How can a small protein grip a surface where charged side chains are interspersed with nonpolar ones? Covering nonpolar atoms is usually favorable, but taking water away from a charge has a cost unless a suitable partner takes its place. That is the problem facing an 89-residue minibinder at a largely helical site on 3-keto-L-gulonate-6-phosphate decarboxylase UlaD.

Target sequence: MSLPMLQVALDNQTMDSAYETTRLIAEEVDIIEVGTILCVGEGVRAVRDLKALYPHKIVLADAKIADAGKILSRMCFEANADWVTVICCADINTAKGALDVAKEFNGDVQIELTGYWTWEQAQQWRDAGIGQVVYHRSRDAQAAGVAWGEADITAIKRLSDMGFKVTVTGGLALEDLPLFKGIPIHVFIAGRSIRDAASPVEAARQFKRSIAELWG

Starting binder sequence: MVLEEFEKKLKKRIKDYSEEEQKKAKKILRDTLKWAIEKKLYKLPPSKFLSAFAEYLLKNYKFDEKLDPPILRVFFEVVTEKNYKELFK

This is the structural model for those sequences.
Amino acid sequence: MSLPMLQVALDNQTMDSAYETTRLIAEEVDIIEVGTILCVGEGVRAVRDLKALYPHKIVLADAKIADAGKILSRMCFEANADWVTVICCADINTAKGALDVAKEFNGDVQIELTGYWTWEQAQQWRDAGIGQVVYHRSRDAQAAGVAWGEADITAIKRLSDMGFKVTVTGGLALEDLPLFKGIPIHVFIAGRSIRDAASPVEAARQFKRSIAELWG
Amino acid sequence: MVLEEFEKKLKKRIKDYSEEEQKKAKKILRDTLKWAIEKKLYKLPPSKFLSAFAEYLLKNYKFDEKLDPPILRVFFEVVTEKNYKELFK
Repeated sequence: MSLPMLQVALDNQTMDSAYETTRLIAEEVDIIEVGTILCVGEGVRAVRDLKALYPHKIVLADAKIADAGKILSRMCFEANADWVTVICCADINTAKGALDVAKEFNGDVQIELTGYWTWEQAQQWRDAGIGQVVYHRSRDAQAAGVAWGEADITAIKRLSDMGFKVTVTGGLALEDLPLFKGIPIHVFIAGRSIRDAASPVEAARQFKRSIAELWG
Repeated sequence: MVLEEFEKKLKKRIKDYSEEEQKKAKKILRDTLKWAIEKKLYKLPPSKFLSAFAEYLLKNYKFDEKLDPPILRVFFEVVTEKNYKELFK
């Protein structure tokens, strides 16, 4: 079982704010995510500039593409994104279009599982050649105190059994990692748990050590 | 003064590069920094300064997967420090 990668989400409104986190921890993570808020605030310039600074890291554009899949994904991939996200409510042809463009750039598409989706849709994504999904505990669920539960674990296992590489996100804390032991997780996304820590560098290193201990 | 700071940081990042590569990287850094100073880009927010610097570098020198990253990283390191504008006096 390969080690899960660690992704940091840059959910900042401006690039200067994102750089405060980036300068501290970019070398400690595997994936630098241009969050949806940053995509809106700075455009694909954020992707271009981060990939130029860290060409050997994966740079993900969390664009949450809902429509115009070819156009929006092309904007991200022309800015040298490695991955882009399509929101699960998007038409299957939007996802297929984004994937076609991704293949031109040797990139990839993730389906962001925010909101309502069905197992029939998941099969459609697999049939279309989509290989990545992002399993999300929403910020609203986090605020309501809804913890990771057995239903989440069951869904993640089922997605993995279908052949997806599964990313896990949504208020992920270091102490949550053992809940996923034994599941072939592709990526863990941490945001505030790293960015807001007393030492973001040490927080990122603790995640990496825990991942290595649990999946190593 | 400003050039010395940039060159010091670049030297650390490319210490294991060939002598020819080191000379080329230093020239690219010097040329690009001179242009940035002439355009007074240090008056911009750091991220916009970096974006303009990267755009000029990539347009005028064709992207070099080996040489450009350390140059950009030096620039990033310097301009994200508090008070960096004092170097451009």

However believable, the structures and binding effects here are computed, not measured. Each variant is made from, and compared with, the best design so far.

## Variant 1: Two helices

Q: What does Ala54→Ile/Arg73→Tyr/Phe76→Met do to the starting binder? Ala54, in helix 3, has no lasting target contact. In helix 4, Arg73 forms a salt bridge with target Glu27 and touches Leu53 and Tyr54, while Phe76 lies against target Tyr19, Thr22, Arg23 and Leu53.

A: The trio is predicted to boost binding and is carried forward. Ile54 reaches target Asp49 and Ala52, Tyr73 trades the salt bridge for a hydrogen bond to the target's Leu53 backbone, and Met76 keeps the old partners except Thr22. Added packing may help, but no replacement can be credited alone.

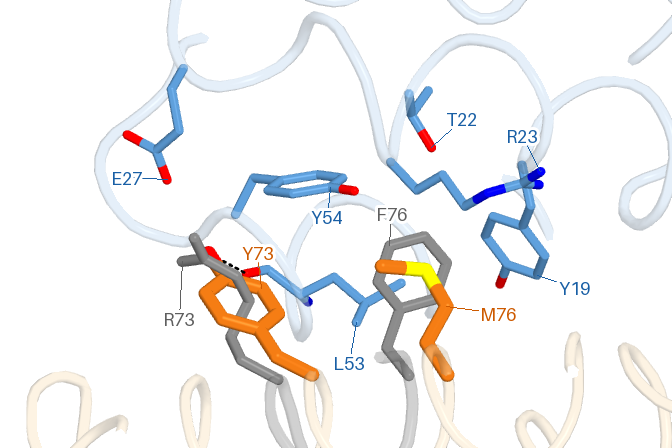
Phe76→Met/Arg73→Tyr, with old side chains gray, new ones orange, and target residues including Tyr19, Glu27 and Leu53 blue. Here and below, any dashes link polar atoms that lie close in one sampled model; some don't hold up in repeat predictions, and the text doesn't count them.

## Variant 2: Charges and a ring

Q: How does Ser51→Asp/Ile54→Tyr/Tyr73→Arg fare? Ser51, in helix 3, hydrogen-bonds to target Arg48 and Asp49, Ile54 touches target Asp49 and Ala52, and Tyr73 meets target Leu53 and Tyr54.

A: It gives a predicted loss and is dropped. Asp51 pairs with target Arg45 and Arg48, the new tyrosine touches target Arg48 and Ala52, and Arg73 recovers target Glu27. Asp51 also sits near target Asp49, so repulsion may offset the salt bridges, though the effects cannot be separated.

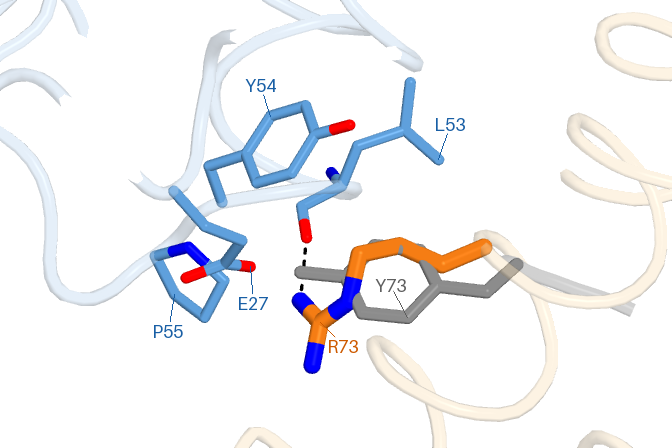
Tyr73→Arg beside target Glu27, Leu53 and Tyr54.

## Variant 3: A shorter acid

Q: Binder Glu55, in helix 3, only grazes target Arg48. What follows from Glu55→Asp?

A: Predicted binding is about the same, so Glu55 stays. Asp55 forms salt bridges with target Arg45 and Arg48, which perhaps only repay the cost of displacing water.

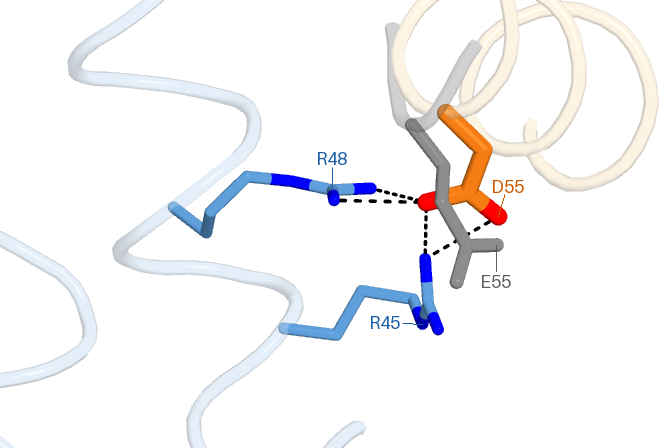
Glu55→Asp with target Arg45 and Arg48.

## Variant 4: Removing a charge

Q: What if Glu55→Ile puts a nonpolar group at that glancing contact with target Arg48?

A: This is predicted to diminish binding and is discarded. Ile55 rests against Arg48, while binder Ser51 loses its backbone hydrogen bond to that target arginine. An acid of either length seems better suited to this positive neighborhood.

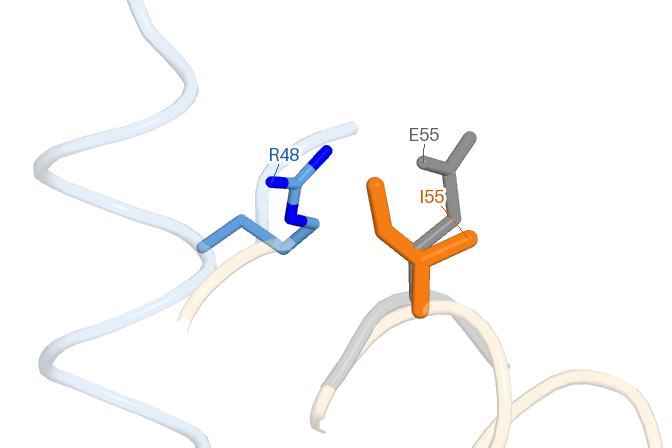
Glu55→Ile next to target Arg48.

## Variant 5: Polar side chains

Q: Ile54 touches target Asp49 and Ala52, the binder's loop residue Glu65 touches target Pro55 and His56, and Met76 touches target Tyr19, Arg23 and Leu53. What comes of Ile54→His/Glu65→Ser/Met76→Lys?

A: The predicted loss is large, and none is kept. No reliable bound arrangement emerges, so contacts cannot explain it. Giving up nonpolar side chains is a possible cause.

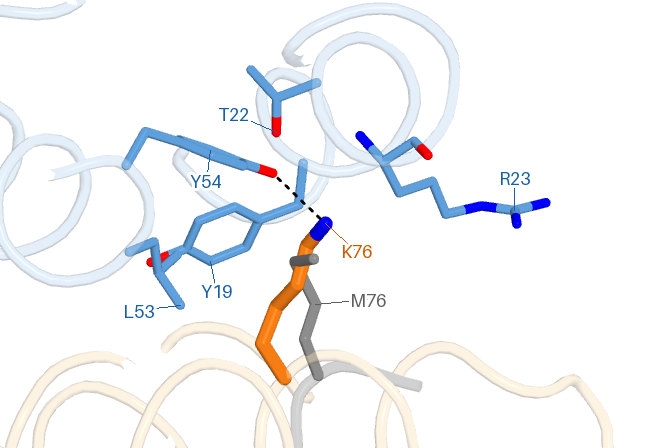
Met76→Lys near target Tyr19, Arg23 and Leu53.

## Variant 6: An acid at 54

Q: What does Ile54→Glu do alone, where the isoleucine lies on target Asp49 and Ala52?

A: It is predicted to diminish binding greatly, so Ile54 stays. The binder again cannot be placed with confidence, but a carboxylate here would plausibly repel target Asp49.

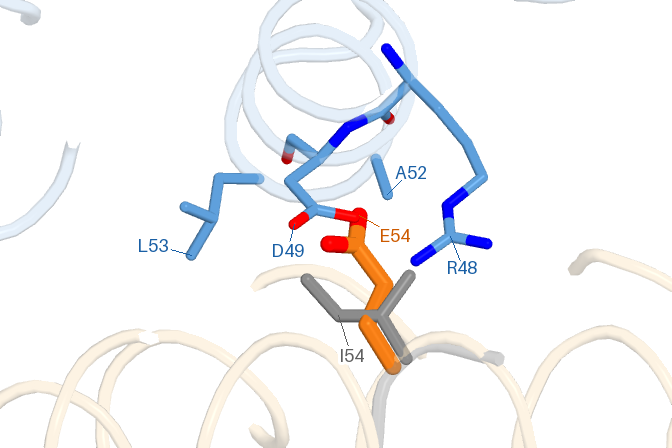
Ile54→Glu, laid onto the earlier design's pose, near target Asp49 and Ala52.

## Variant 7: Reversing a charge

Q: Binder Lys48, in helix 3, has no consistent target partner. Does Lys48→Glu matter?

A: It brings a predicted loss and is set aside. Glu48 merely brushes target Arg45, so the contacts offer little explanation.

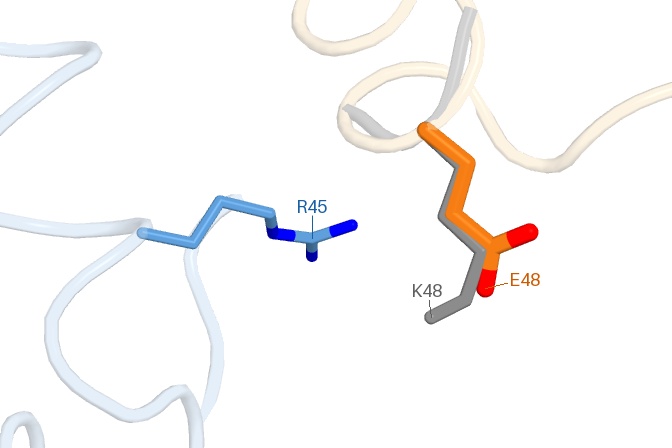
Lys48→Glu near target Arg45.

## Variant 8: An acid at 76

Q: Met76 sits against target Tyr19, Arg23 and Leu53. How does Met76→Glu suit these neighbors?

A: A predicted loss rules it out. Glu76 makes a salt bridge with target Arg23 but gives up the methionine's packing, suggesting that nonpolar contact is worth more here.

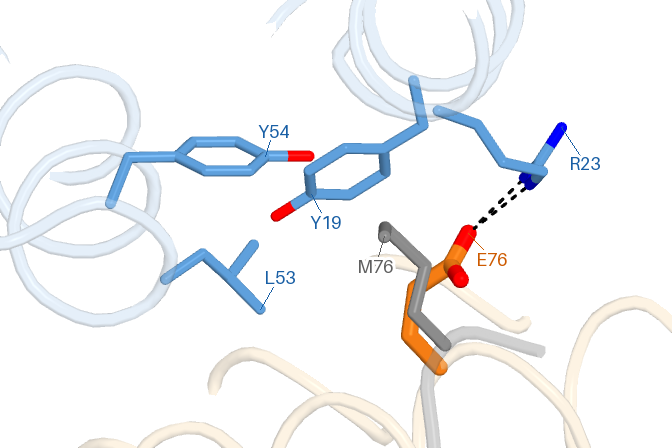
Met76→Glu among target Tyr19, Arg23 and Leu53.

## Variant 9: A branched chain at 76

Q: And Met76→Leu, at the same contact with target Tyr19, Arg23 and Leu53?

A: This gives a predicted gain and becomes the best design so far. Leu76 keeps steady contact only with target Tyr19, so added contacts are not the reason. Leucine is nonpolar but less flexible than methionine, and may lose less freedom on binding.

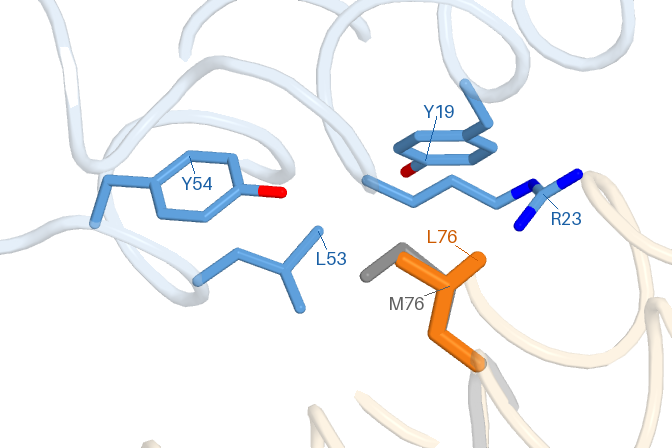
Met76→Leu among target Tyr19, Arg23 and Leu53.

## Variant 10: Moving a branch

Q: Binder Leu72, in helix 4, rests on target Ala52 and Leu53. What does Leu72→Ile change?

A: It is predicted to diminish binding, and Leu72 remains. Ile72 has the same partners, which leaves the cause open. Branching nearer the backbone may suit the helix or the local fit less well.

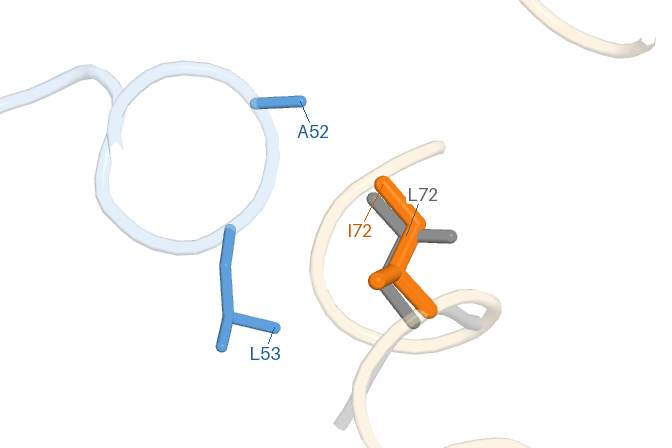
Leu72→Ile against target Ala52 and Leu53.

## Variant 11: A flexible chain at 50

Q: In helix 3, Leu50 leans on target Tyr19. What should we expect from Leu50→Met?

A: Predicted binding is essentially unchanged, and Leu50 is retained. Met50 also meets target Tyr19, which apparently accepts either nonpolar chain.

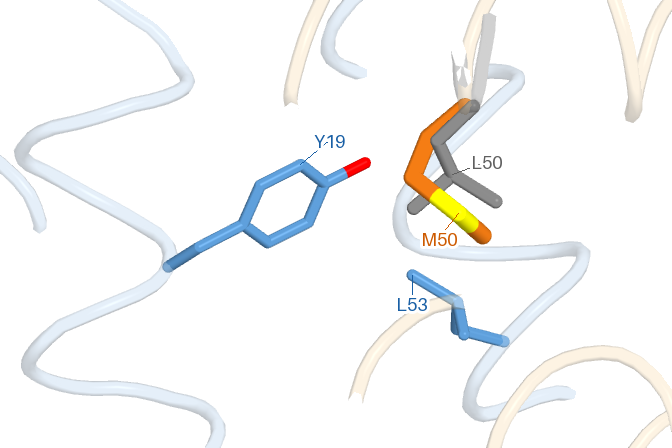
Leu50→Met with target Tyr19 and Leu53.

## Variant 12: Exchanging a proline

Q: Binder Pro69, in helix 4, touches target Pro55. What happens with Pro69→Asp?

A: A large predicted loss follows, so the proline stays. Asp69 still touches target Pro55, but binder Phe63 loses target Ala52. The proline may both shape the neighboring loop and offer a better nonpolar surface.

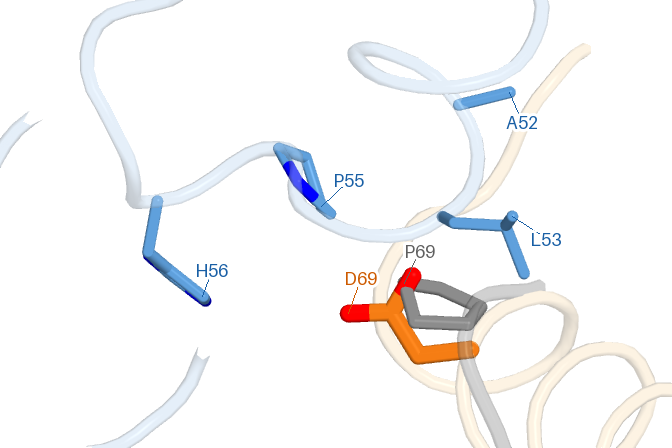
Pro69→Asp near target Ala52, Pro55 and His56.

## Variant 13: An acid at 47

Q: Ser47, in helix 3, nestles against target Met15, Asp16 and Tyr19, hydrogen-bonding to Asp16 through backbone and side chain. How does Ser47→Glu fare?

A: It is predicted to diminish binding sharply and is dropped. Glu47 gains a salt bridge with target Arg45, but loses the Asp16 hydrogen bonds and Tyr19 contact and approaches the target's negative Glu42. Those costs probably outweigh the new pairing.

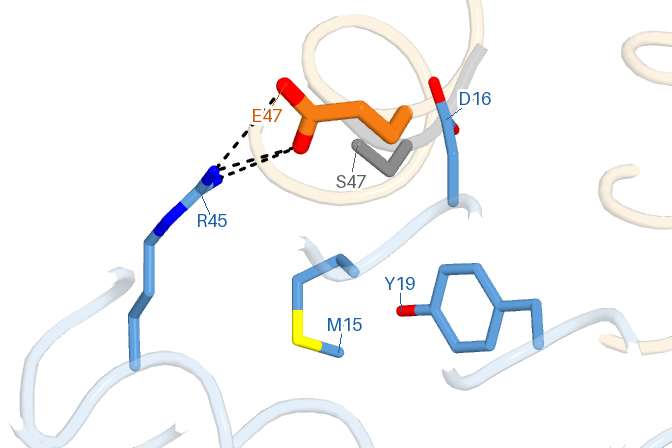
Ser47→Glu with target Met15, Asp16, Tyr19 and Arg45.

## Variant 14: A smaller ring

Q: Tyr73 hydrogen-bonds to the target's Leu53 backbone and lies against target Leu53 and Tyr54. What does Tyr73→His do?

A: It is predicted to boost binding and joins the best design so far. His73 keeps those interactions, and binder Leu76 now reaches target Arg23 and Leu53. The smaller ring may let helix 4 settle more snugly.

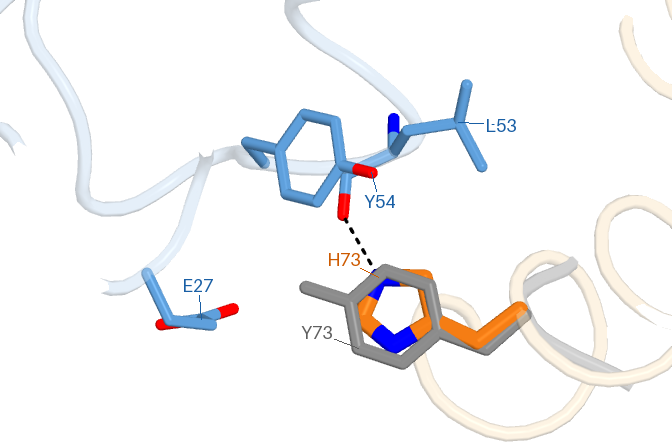
Tyr73→His beside target Glu27, Leu53 and Tyr54.

## Variant 15: An amide at 54

Q: Ile54 now rests on target Asp49. What about Ile54→Gln, polar but uncharged?

A: The result is a large predicted loss, and Ile54 stays. Gln54 touches target Asp49 and hydrogen-bonds to target Arg48, but that arginine loses its backbone hydrogen bond with binder Ser51 and its contact with binder Leu58. Together with the glutamate result, this suggests that polarity itself is costly here.

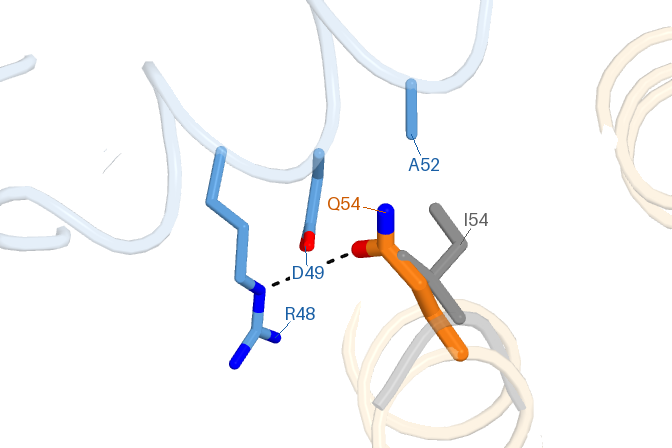
Ile54→Gln with target Arg48, Asp49 and Ala52.

## Variant 16: Adding aromatics

Q: Ser47 hydrogen-bonds to target Asp16, Glu65 touches target Pro55 and His56, and Leu72 touches target Ala52 and Leu53. Where does Ser47→Phe/Glu65→Gln/Leu72→Tyr lead?

A: It leads to a large predicted loss and is discarded. Gln65 and Tyr72 keep the old partners, while Phe47 touches target Asp16 and Tyr19 without hydrogen bonding. Losing the serine is a likely cause, though this variant does not isolate it.

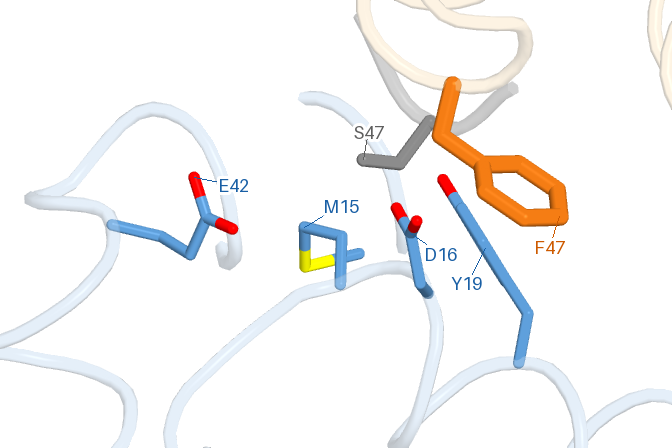
Ser47→Phe near target Met15, Asp16 and Tyr19.

## Variant 17: Position 48 in a new setting

Q: In the best design so far, Lys48 forms a salt bridge with target Glu42. What does Lys48→Glu do now?

A: Predicted binding holds about level, and Lys48 is kept. Glu48 loses the bridge and only skims target Arg45. The contacts do not explain the difference from variant 7, but the bridge appears dispensable.

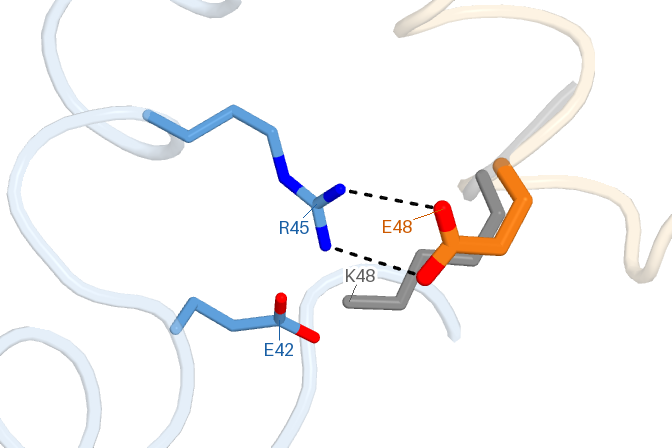
Lys48→Glu with target Glu42 and Arg45.

## What this target wants

The best design overall is variant 14, which carries Ala54→Ile/Arg73→His/Phe76→Leu and shows a large predicted gain over the start, with a confidently modelled interface.

Final binder sequence: MVLEEFEKKLKKRIKDYSEEEQKKAKKILRDTLKWAIEKKLYKLPPSKFLSAFIEYLLKNYKFDEKLDPPILHVFLEVVTEKNYKELFK

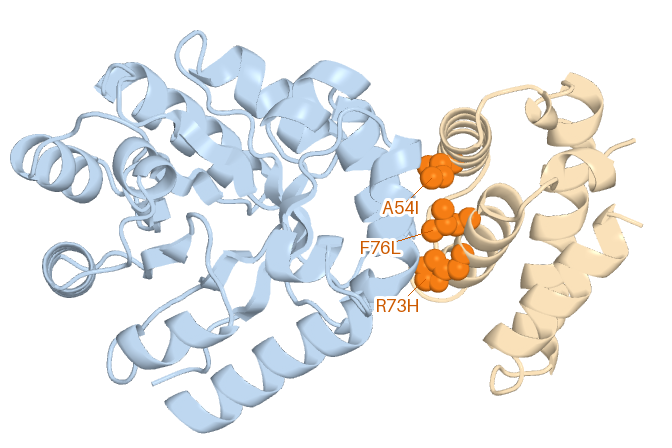
The final complex, with the target pale blue, the binder pale orange, and side chains that differ from the start as orange spheres.

On binder helix 3, the predictions favor a small hydrogen-bonding serine at 47, facing target Asp16, and nonpolar isoleucine at 54. Ser51 bonds to target Arg48 and Asp49, though it is never tested alone. Position 50 accepts leucine or methionine, and 55 accepts either acid.

On binder helix 4, they favor proline at 69 against target Pro55, leucines at 72 and 76 over the patch around target Leu53, and histidine at 73 bonding to that residue's backbone.

They disfavor polar side chains at binder position 54, acids at 69 or 76, bulk at 47, and isoleucine at 55 or 72. Despite the target's many charges, they favor close nonpolar fit and intact hydrogen bonds over additional salt bridges.